# Changing a minibinder against a Halanaerobiaceae transcriptional repressor

Target sequence: MSNEYEKIINCIEGKGVRLTPQRRAVINVFIENKDQHLTAADIYDLLKVKNRSLGLATIYRTLNLLENKGVVVRRNFDSETSSYEFIINQSEHNHLICKSCGKVIEIPDLLPDNFKEIIFEQEKFHYIAHSTKVYGYCQDCQKELREEKNNNQGVN

Starting binder, 91 residues: ESEYKKLVKKALKEVEKIVKEFEKYLKEVKEEREENGGDIDEELIEDLKDSKEYALSMKEKLVKNAHNPKEFEVNYREFVKFVKASLKEFQ

In silico complex, binder last:
């Protein structure tokens, strides 16, 4: 079991999802198929390949729970049915991005809890999700820039 | 236009009916638990709670998307699929 897997599971439990065997089975499908958009039928078929028998009603109930808890996002592309995307690694992830070395540092969501309400009151905009990207320089790159500047001062 | 408004009204009425049926069944199962000293399938109760929450969530989506026929139709079709699957499970 990977350290990343346990971090994802702990995050989901922290959102208030009690992990029954059925719920864990559905969550594992998303973890194993990251960045994919899955329908309920897709999840059913993927579980069936693994000899795991979950009824469609259980899958629908689980998807609704995960959506309500902010674990997945429901999308209606050009199809006649909805698909779901795992968002633990996407829209609720906030990043510091170093412009020099490209290092990505994950940070917690720093927006206030009432941010959605504020946006609706001020702009009459119903937003679904957000993510934050902060660009700058990591500590290592700041140190290198400082050392390079000092060396150049020493020459001239 | 007029046909779409009739469809929306009928769909919302059906969703409300299903929510009430899950509520009724959940109440009956909980009352049976109380009478039998707590020897009730807790998985059934959790499944019924989740089913009620699905129906409530879909009701909200259908109301919010009533002005958008494409979104409304997709949501209602998925609700129907859920109801059909749920009926097979709870028989």
């Amino acid at each position: 079991m990977s350290n990343e897997y346990e971090k994802i599971i702990n995050c989901i439990e922290g959102k208030g999802v009690r992990l029954t065997p059925q719920r864990r089975a559905v969550i594992n499908v998303f973890i194993e198929n990251k960045d994919q958009h899955l329908t309920a039928a897709d999840i059913y078929d993927l579980l069936k390949v693994k000899n795991r028998s979950l009824g469609l009603a259980t899958i629908y109930r689980t998807l609704n729970l995960l959506e309500n808890k902010g674990v997945v996002v429901r999308r209606n592309f050009d199809s006649e049915t909805s698909s779901y995307e795992f968002i633990i690694n996407q829209s609720e992830h906030n990043h510091l991005i170093c412009k020099s070395c490209g290092k990505v540092i994950e940070i917690p969501d720093l927006l206030p809890d009432n941010f959605k309400e504020i946006i609706f009151e001020q702009e009459k905009f119903h937003y679904i999700a957000h993510s934050t990207k902060v660009y700058g320089y990591c500590q290592d790159c700041q140190k290198e820039l400082r050392e390079e500047k000092n060396n150049n001062q020493g020459v001239n | 236009e007029s046909e779409y408004k009739k469809l929306v009204k009928k769909a919302l009425k059906e969703v409300e009916k299903i929510v009430k049926e899950f509520e009724k069944y959940l109440k009956e199962v909980k009352e049976e638990r109380e009478e039998n000293g707590g020897d009730i399938d807790e998985e059934l109760i959790e499944d019924l709670k989740d089913s009620k929450e699905y129906a409530l969530s879909m009701k909200e989506k259908l109301v919010k998307n009533a002005h958008n026929p494409k979104e409304f139709e997709v949501n209602y079709r998925e609700f129907v699929k859920f109801v059909k699957a749920s009926l097979k499970e709870f028989q």

The site on the repressor combined helical residues, including Arg23, Leu56, Ala57, Tyr60, Arg61 and Asn64, with Arg74 on a strand and a loop running from Asn76 to Ser82. The binder faced it with its second and third helices. All structures and binding effects here came from computation, not experiment. Each step changed the parent, the best design up to that point.

## Step 1

After lysine 61 to glutamine and phenylalanine 82 to isoleucine, the binder was predicted to hold the target far more loosely than the parent did. No reliable pose emerged. Lys61 had paired with the target's Glu67, and Phe82 had rested against its Tyr60 and Arg61, so losing either the charge or the ring could have been responsible.

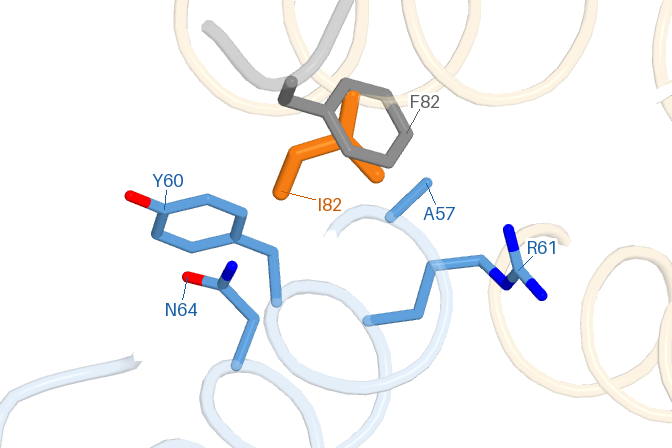
Phenylalanine 82 to isoleucine near target Tyr60 and Arg61, with the old side chain gray, the new one orange and target residues blue. Here and below, any dashes link polar atoms that lie close in one sampled model; only those that persist from model to model count as bonds in the text.

## Step 2

Compared with the parent, the binder carrying glutamate 78 to arginine showed a large loss of predicted affinity. Its placement became uncertain. Glu78 had formed a salt bridge with the target's Arg74 and hydrogen bonds with Thr81 and Ser82. A long, positive side chain probably repelled Arg74 and disrupted that network.

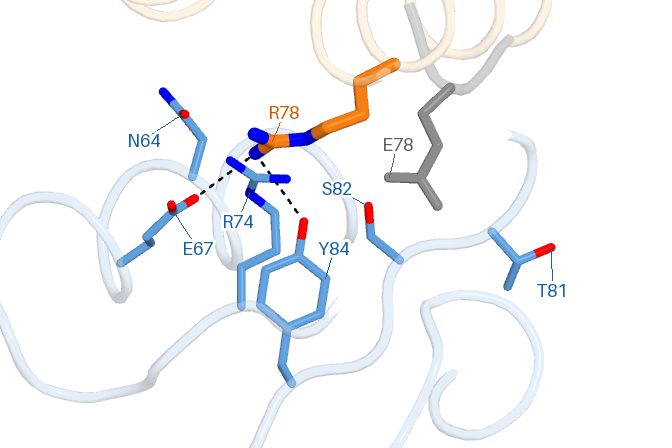
Glutamate 78 to arginine near target Arg74, Thr81 and Ser82.

## Step 3

With glutamate 78 to aspartate and lysine 81 to isoleucine, the modelled bond with the target was stronger than the parent's. The shorter acid still paired with the target's Arg74 and hydrogen-bonded to Ser82, and traded its hydrogen bond to Thr81 for one to Tyr60. Ile81 lay against Tyr60 as lysine had, plausibly offering the ring a better nonpolar partner. Neither change was tested alone, and both were kept.

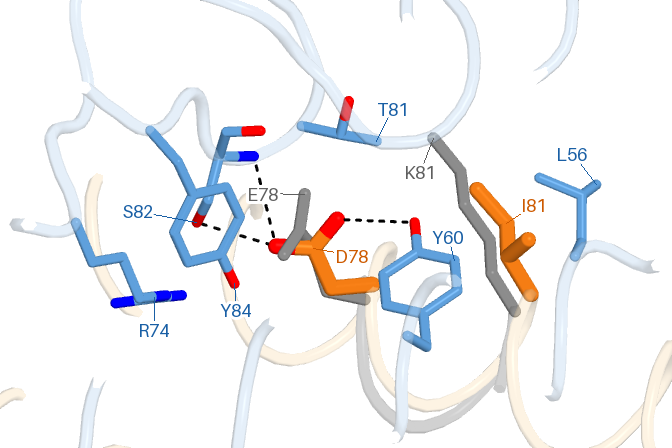
Glutamate 78 to aspartate and lysine 81 to isoleucine near target Tyr60, Arg74 and Ser82.

## Step 4

After asparagine 75 to isoleucine, the binder was predicted to grip more tightly than the parent. A hydrogen bond to the target's Arg74 gave way to packing against it, and the binder's Glu71 gained a salt bridge to that arginine. Arginine has a hydrocarbon stem beneath its charged tip, and this arrangement may have suited both parts. Ile75 was carried forward.

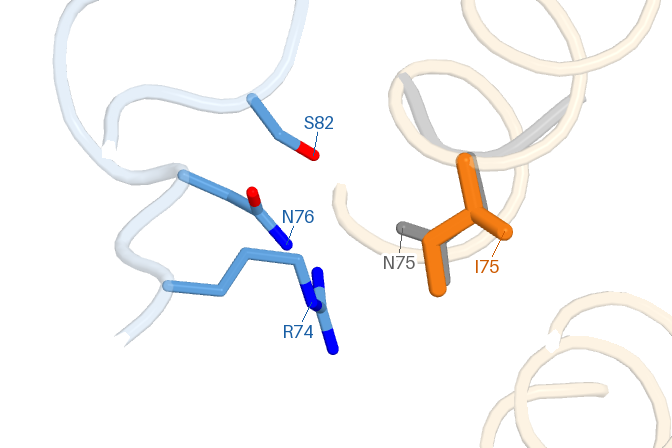
Asparagine 75 to isoleucine near target Arg74 and Asn76.

## Step 5

The binder carrying aspartate 47 to alanine and glutamate 60 to lysine showed essentially the parent's predicted affinity. Ala47 only grazed the target's Arg61, so the salt bridge Asp47 had made there appeared dispensable. Binder position 60 had no lasting contact either way. The parent was retained.

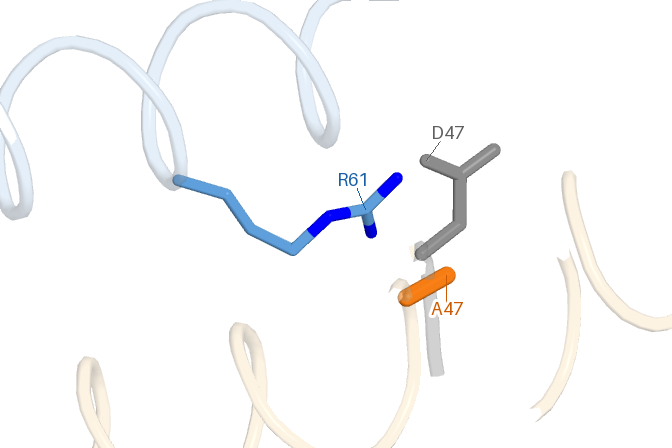
Aspartate 47 to alanine beside target Arg61.

## Step 6

With aspartate 47 to serine, aspartate 50 to valine, isoleucine 75 to proline and isoleucine 81 to leucine, the modelled bond was far weaker than the parent's. The complex could not be placed reliably. Valine could not replace Asp50's salt bridge to the target's Arg23, and proline may have distorted the third helix, but the individual effects were unresolved.

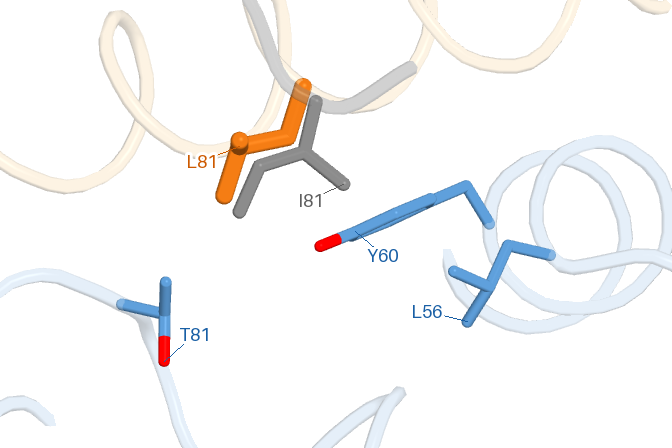
Isoleucine 81 to leucine near target Leu56 and Tyr60.

## Step 7

After valine 74 to methionine, aspartate 78 to serine, serine 86 to aspartate and glutamate 89 to aspartate, the predicted hold was far looser than the parent's. No dependable pose remained. Val74 had nestled against the target's loop, Asp78 had linked Tyr60 and Ser82, and Glu89 had paired with Arg61. Altering their size or reach could have disturbed any of these.

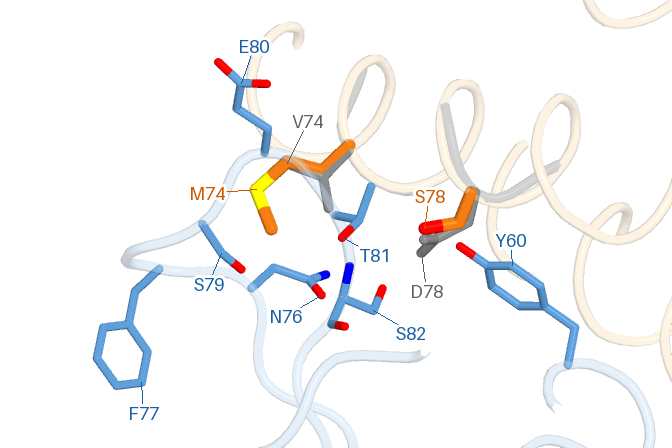
Aspartate 78 to serine and valine 74 to methionine, laid onto the parent's pose near target Tyr60, Thr81 and Ser82.

## Step 8

The binder carrying glutamate 35 to lysine, aspartate 47 to alanine, tyrosine 54 to leucine and serine 86 to alanine gained predicted affinity over the parent. Leu54 kept the tyrosine's contacts with the target's Tyr60 and Asn64 and added Arg61, while the binder's Met58 settled against Tyr60. Ala47 gave up its salt bridge, Ala86 scarcely met the target, and Lys35 made no stable contact. Better packing around the smaller leucine was a plausible explanation, though it was never isolated. All four changes were kept.

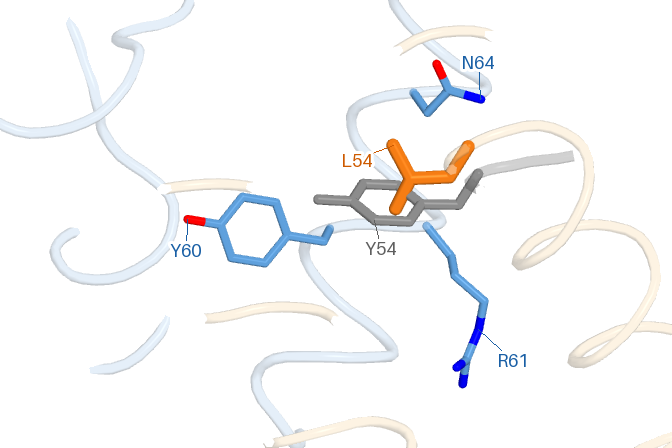
Tyrosine 54 to leucine near target Tyr60, Arg61 and Asn64.

## Step 9

With lysine 10 to glutamate and arginine 77 to lysine, the modelled bond was about as strong as the parent's. Lys77 still lay against the target's Glu80 and Thr81, exchanging a hydrogen bond to Glu80's backbone for a salt bridge to its side chain. Binder position 10 stayed out of contact. Neither change was adopted.

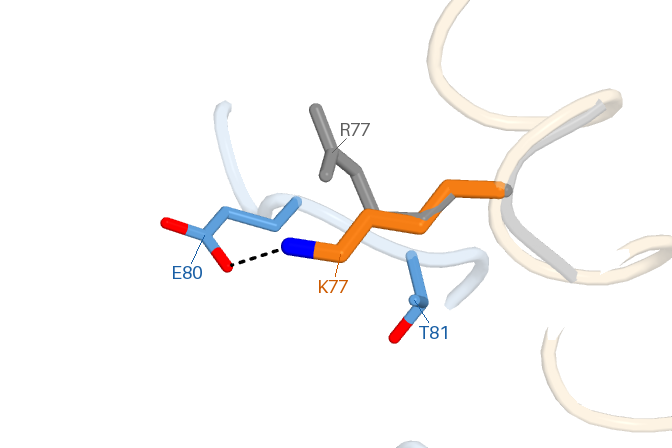
Arginine 77 to lysine near target Glu80 and Thr81.

## Step 10

After isoleucine 45 to valine, serine 57 to asparagine, aspartate 78 to glutamate and isoleucine 81 to glutamate, the binder was predicted to hold more loosely than the parent. Val45 made no stable contact, but Asn57 added a hydrogen bond to the target's Asn68, and Glu81 one to Tyr60. Glu78 paired with Arg74 yet lost Tyr60. The binder's Met58 also left Tyr60, and Leu54 left Arg61. The new polar contacts apparently did not repay the lost packing.

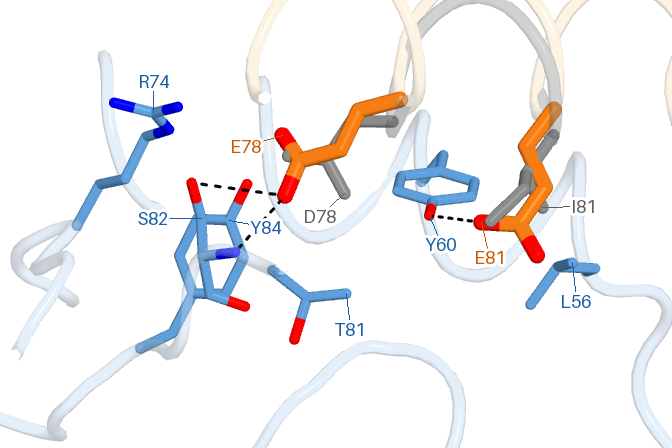
Aspartate 78 to glutamate and isoleucine 81 to glutamate near target Tyr60, Arg74 and Ser82.

## Step 11

Relative to the parent, aspartate 41 to glutamine with glutamate 53 to aspartate left predicted affinity about unchanged. Binder position 41 sat in a loop without steady target contact, and either acid at 53 merely brushed the target's Asn64. The parent stood.

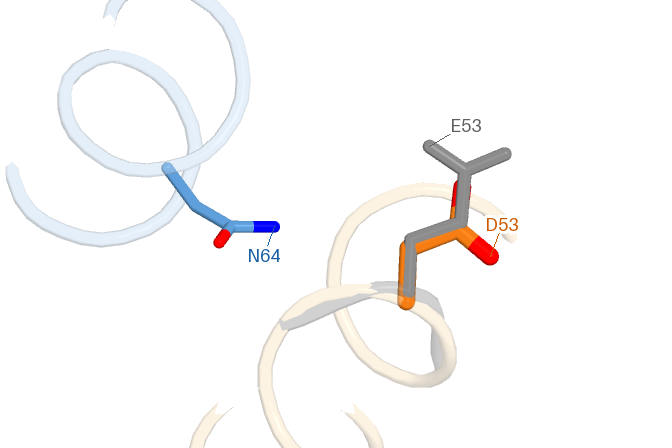
Glutamate 53 to aspartate beside target Asn64.

## Step 12

In the arginine 77 to lysine variant, the modelled bond was about as strong as the parent's. The exchange of contacts at the target's Glu80 recurred, now in isolation, suggesting that either long, positive side chain served. Arg77 stayed.

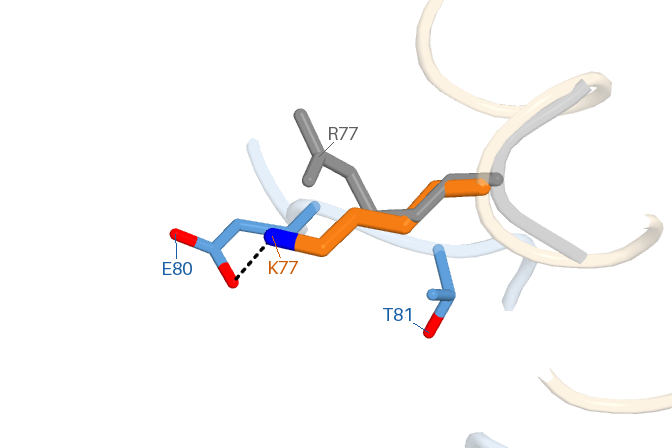
Arginine 77 to lysine beside target Glu80 and Thr81.

## Step 13

After alanine 47 to lysine and alanine 85 to phenylalanine, the predicted grip was far looser than the parent's. The pose became unreliable. Ala85 had fitted against the target's Leu56 and Ala57, where a ring may have found no room. Lys47 could also have been repelled by the target's Arg61.

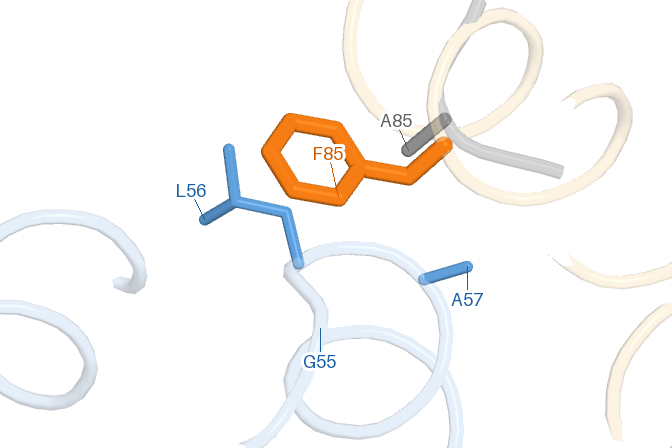
Alanine 85 to phenylalanine, laid onto the parent's pose near target Leu56 and Ala57.

## Step 14

The binder carrying leucine 26 to histidine showed no real change from the parent in predicted affinity. Neither side chain, on the first helix, made steady contact with the target. Leu26 was retained.

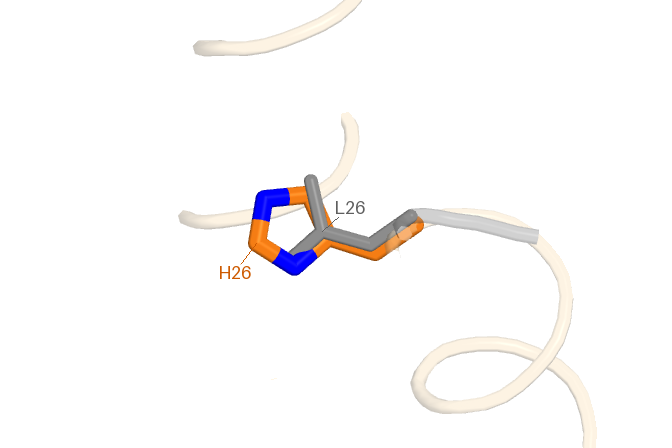
Leucine 26 to histidine, with no target residue close enough to draw.

## Step 15

In the isoleucine 18 to valine variant, the modelled bond roughly matched the parent's. The change trimmed one carbon from a first-helix residue outside the interface and was not kept.

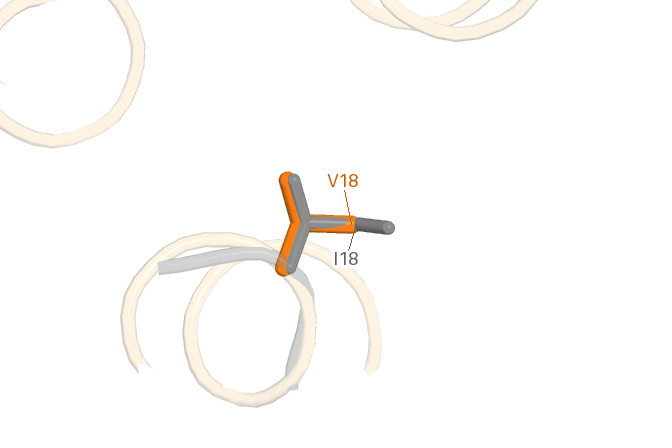
Isoleucine 18 to valine, with the parent laid onto the new pose and no target residue close enough to draw.

## Step 16

After glutamate 3 to alanine, the binder was predicted to hold about as tightly as the parent. The charge removed near the start of the chain had no stable partner on the target. The parent remained.

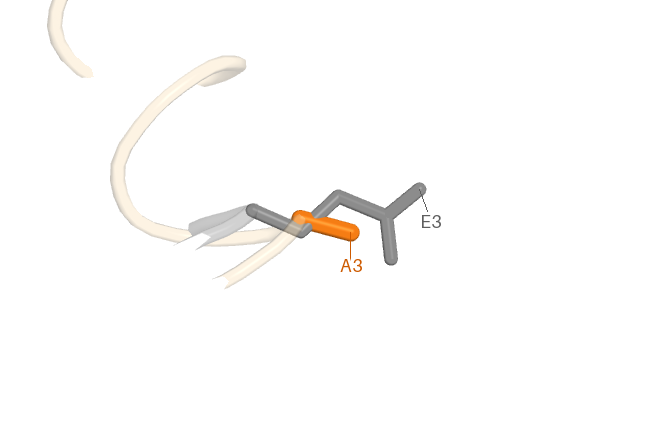
Glutamate 3 to alanine, with no target residue near enough to show.

## Step 17

The binder carrying glutamate 71 to leucine, valine 74 to alanine, arginine 77 to lysine and glutamate 89 to histidine lost much of the parent's predicted affinity. No trustworthy pose was found. Lys77 had been tolerated alone, which pointed to the other changes. They removed the acids paired with the target's Arg74 and Arg61 and shrank the side chain facing its loop.

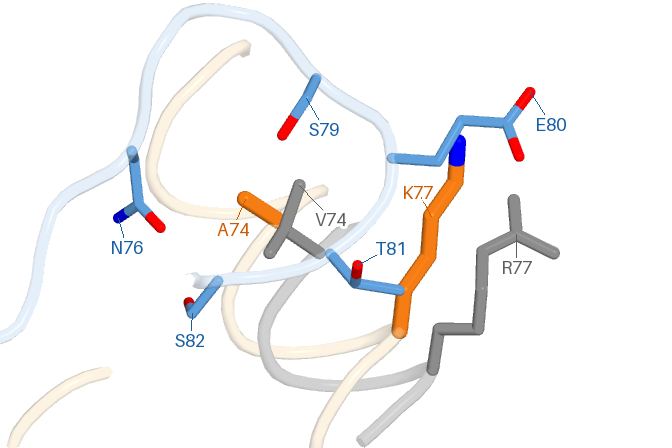
Valine 74 to alanine and arginine 77 to lysine near target Glu80, Thr81 and Ser82.

## Step 18

With aspartate 50 to glutamate, glutamate 53 to arginine, isoleucine 81 to valine and phenylalanine 82 to leucine, the modelled bond was far weaker than the parent's. The binder had no convincing placement. Ile81 and Phe82 had both pressed on the target's Tyr60, and shrinking them may have loosened that patch. A longer acid opposite Arg23, or the reversed charge at binder position 53, could also have contributed.

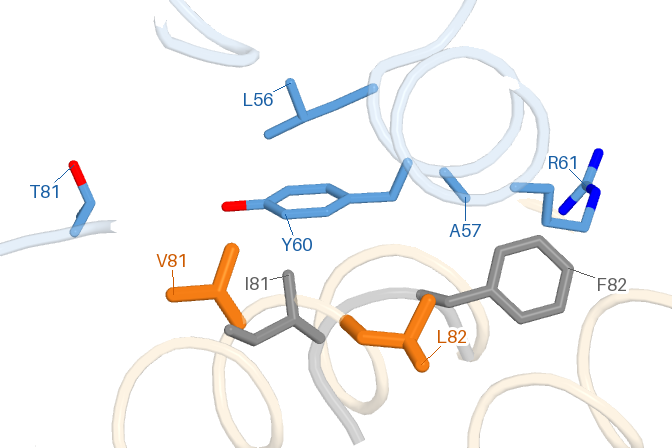
Isoleucine 81 to valine and phenylalanine 82 to leucine near target Ala57 and Tyr60.

## The final design

The best design came from step 8 and included the changes from steps 3 and 4. Its interface was modelled with confidence, and it was predicted to bind far better than the starting binder.

Final sequence: ESEYKKLVKKALKEVEKIVKEFEKYLKEVKEEREKNGGDIDEELIEALKDSKELALSMKEKLVKNAHNPKEFEVIYRDFVIFVKAALKEFQ

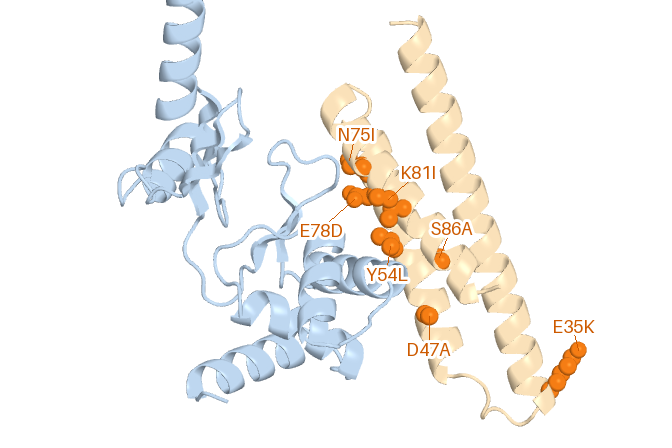
The final complex, with the target pale blue, the binder pale orange and side chains that differ from the start as orange spheres.

## What the target wanted

The predictions favored nonpolar packing around the target's Tyr60, supplied by the binder's Leu54, Met58, Ile81 and Phe82, with a small Ala85 against Leu56 and Ala57. They favored a short acid at binder position 78, hydrogen-bonded to Tyr60 and Ser82, and isoleucine at 75 against the target's Arg74. Binder Val74 and either arginine or lysine at 77 covered the target's loop.

Complementary charges surrounded this center: binder Glu46 met Arg18 and Arg23, Asp50 met Arg23, Glu71 met Arg74, Glu89 met Arg61, and Lys61 met Glu67. Their individual worth was not isolated, and the salt bridge from binder position 47 appeared expendable.

The clearest thing to avoid in the predictions was arginine at binder position 78. Evidence from combined changes also argued against bulk at 85, proline in the third helix, replacing Phe82, and trading packing around the target's Tyr60 for polar contacts. Single changes to the first helix made no appreciable difference to predicted binding.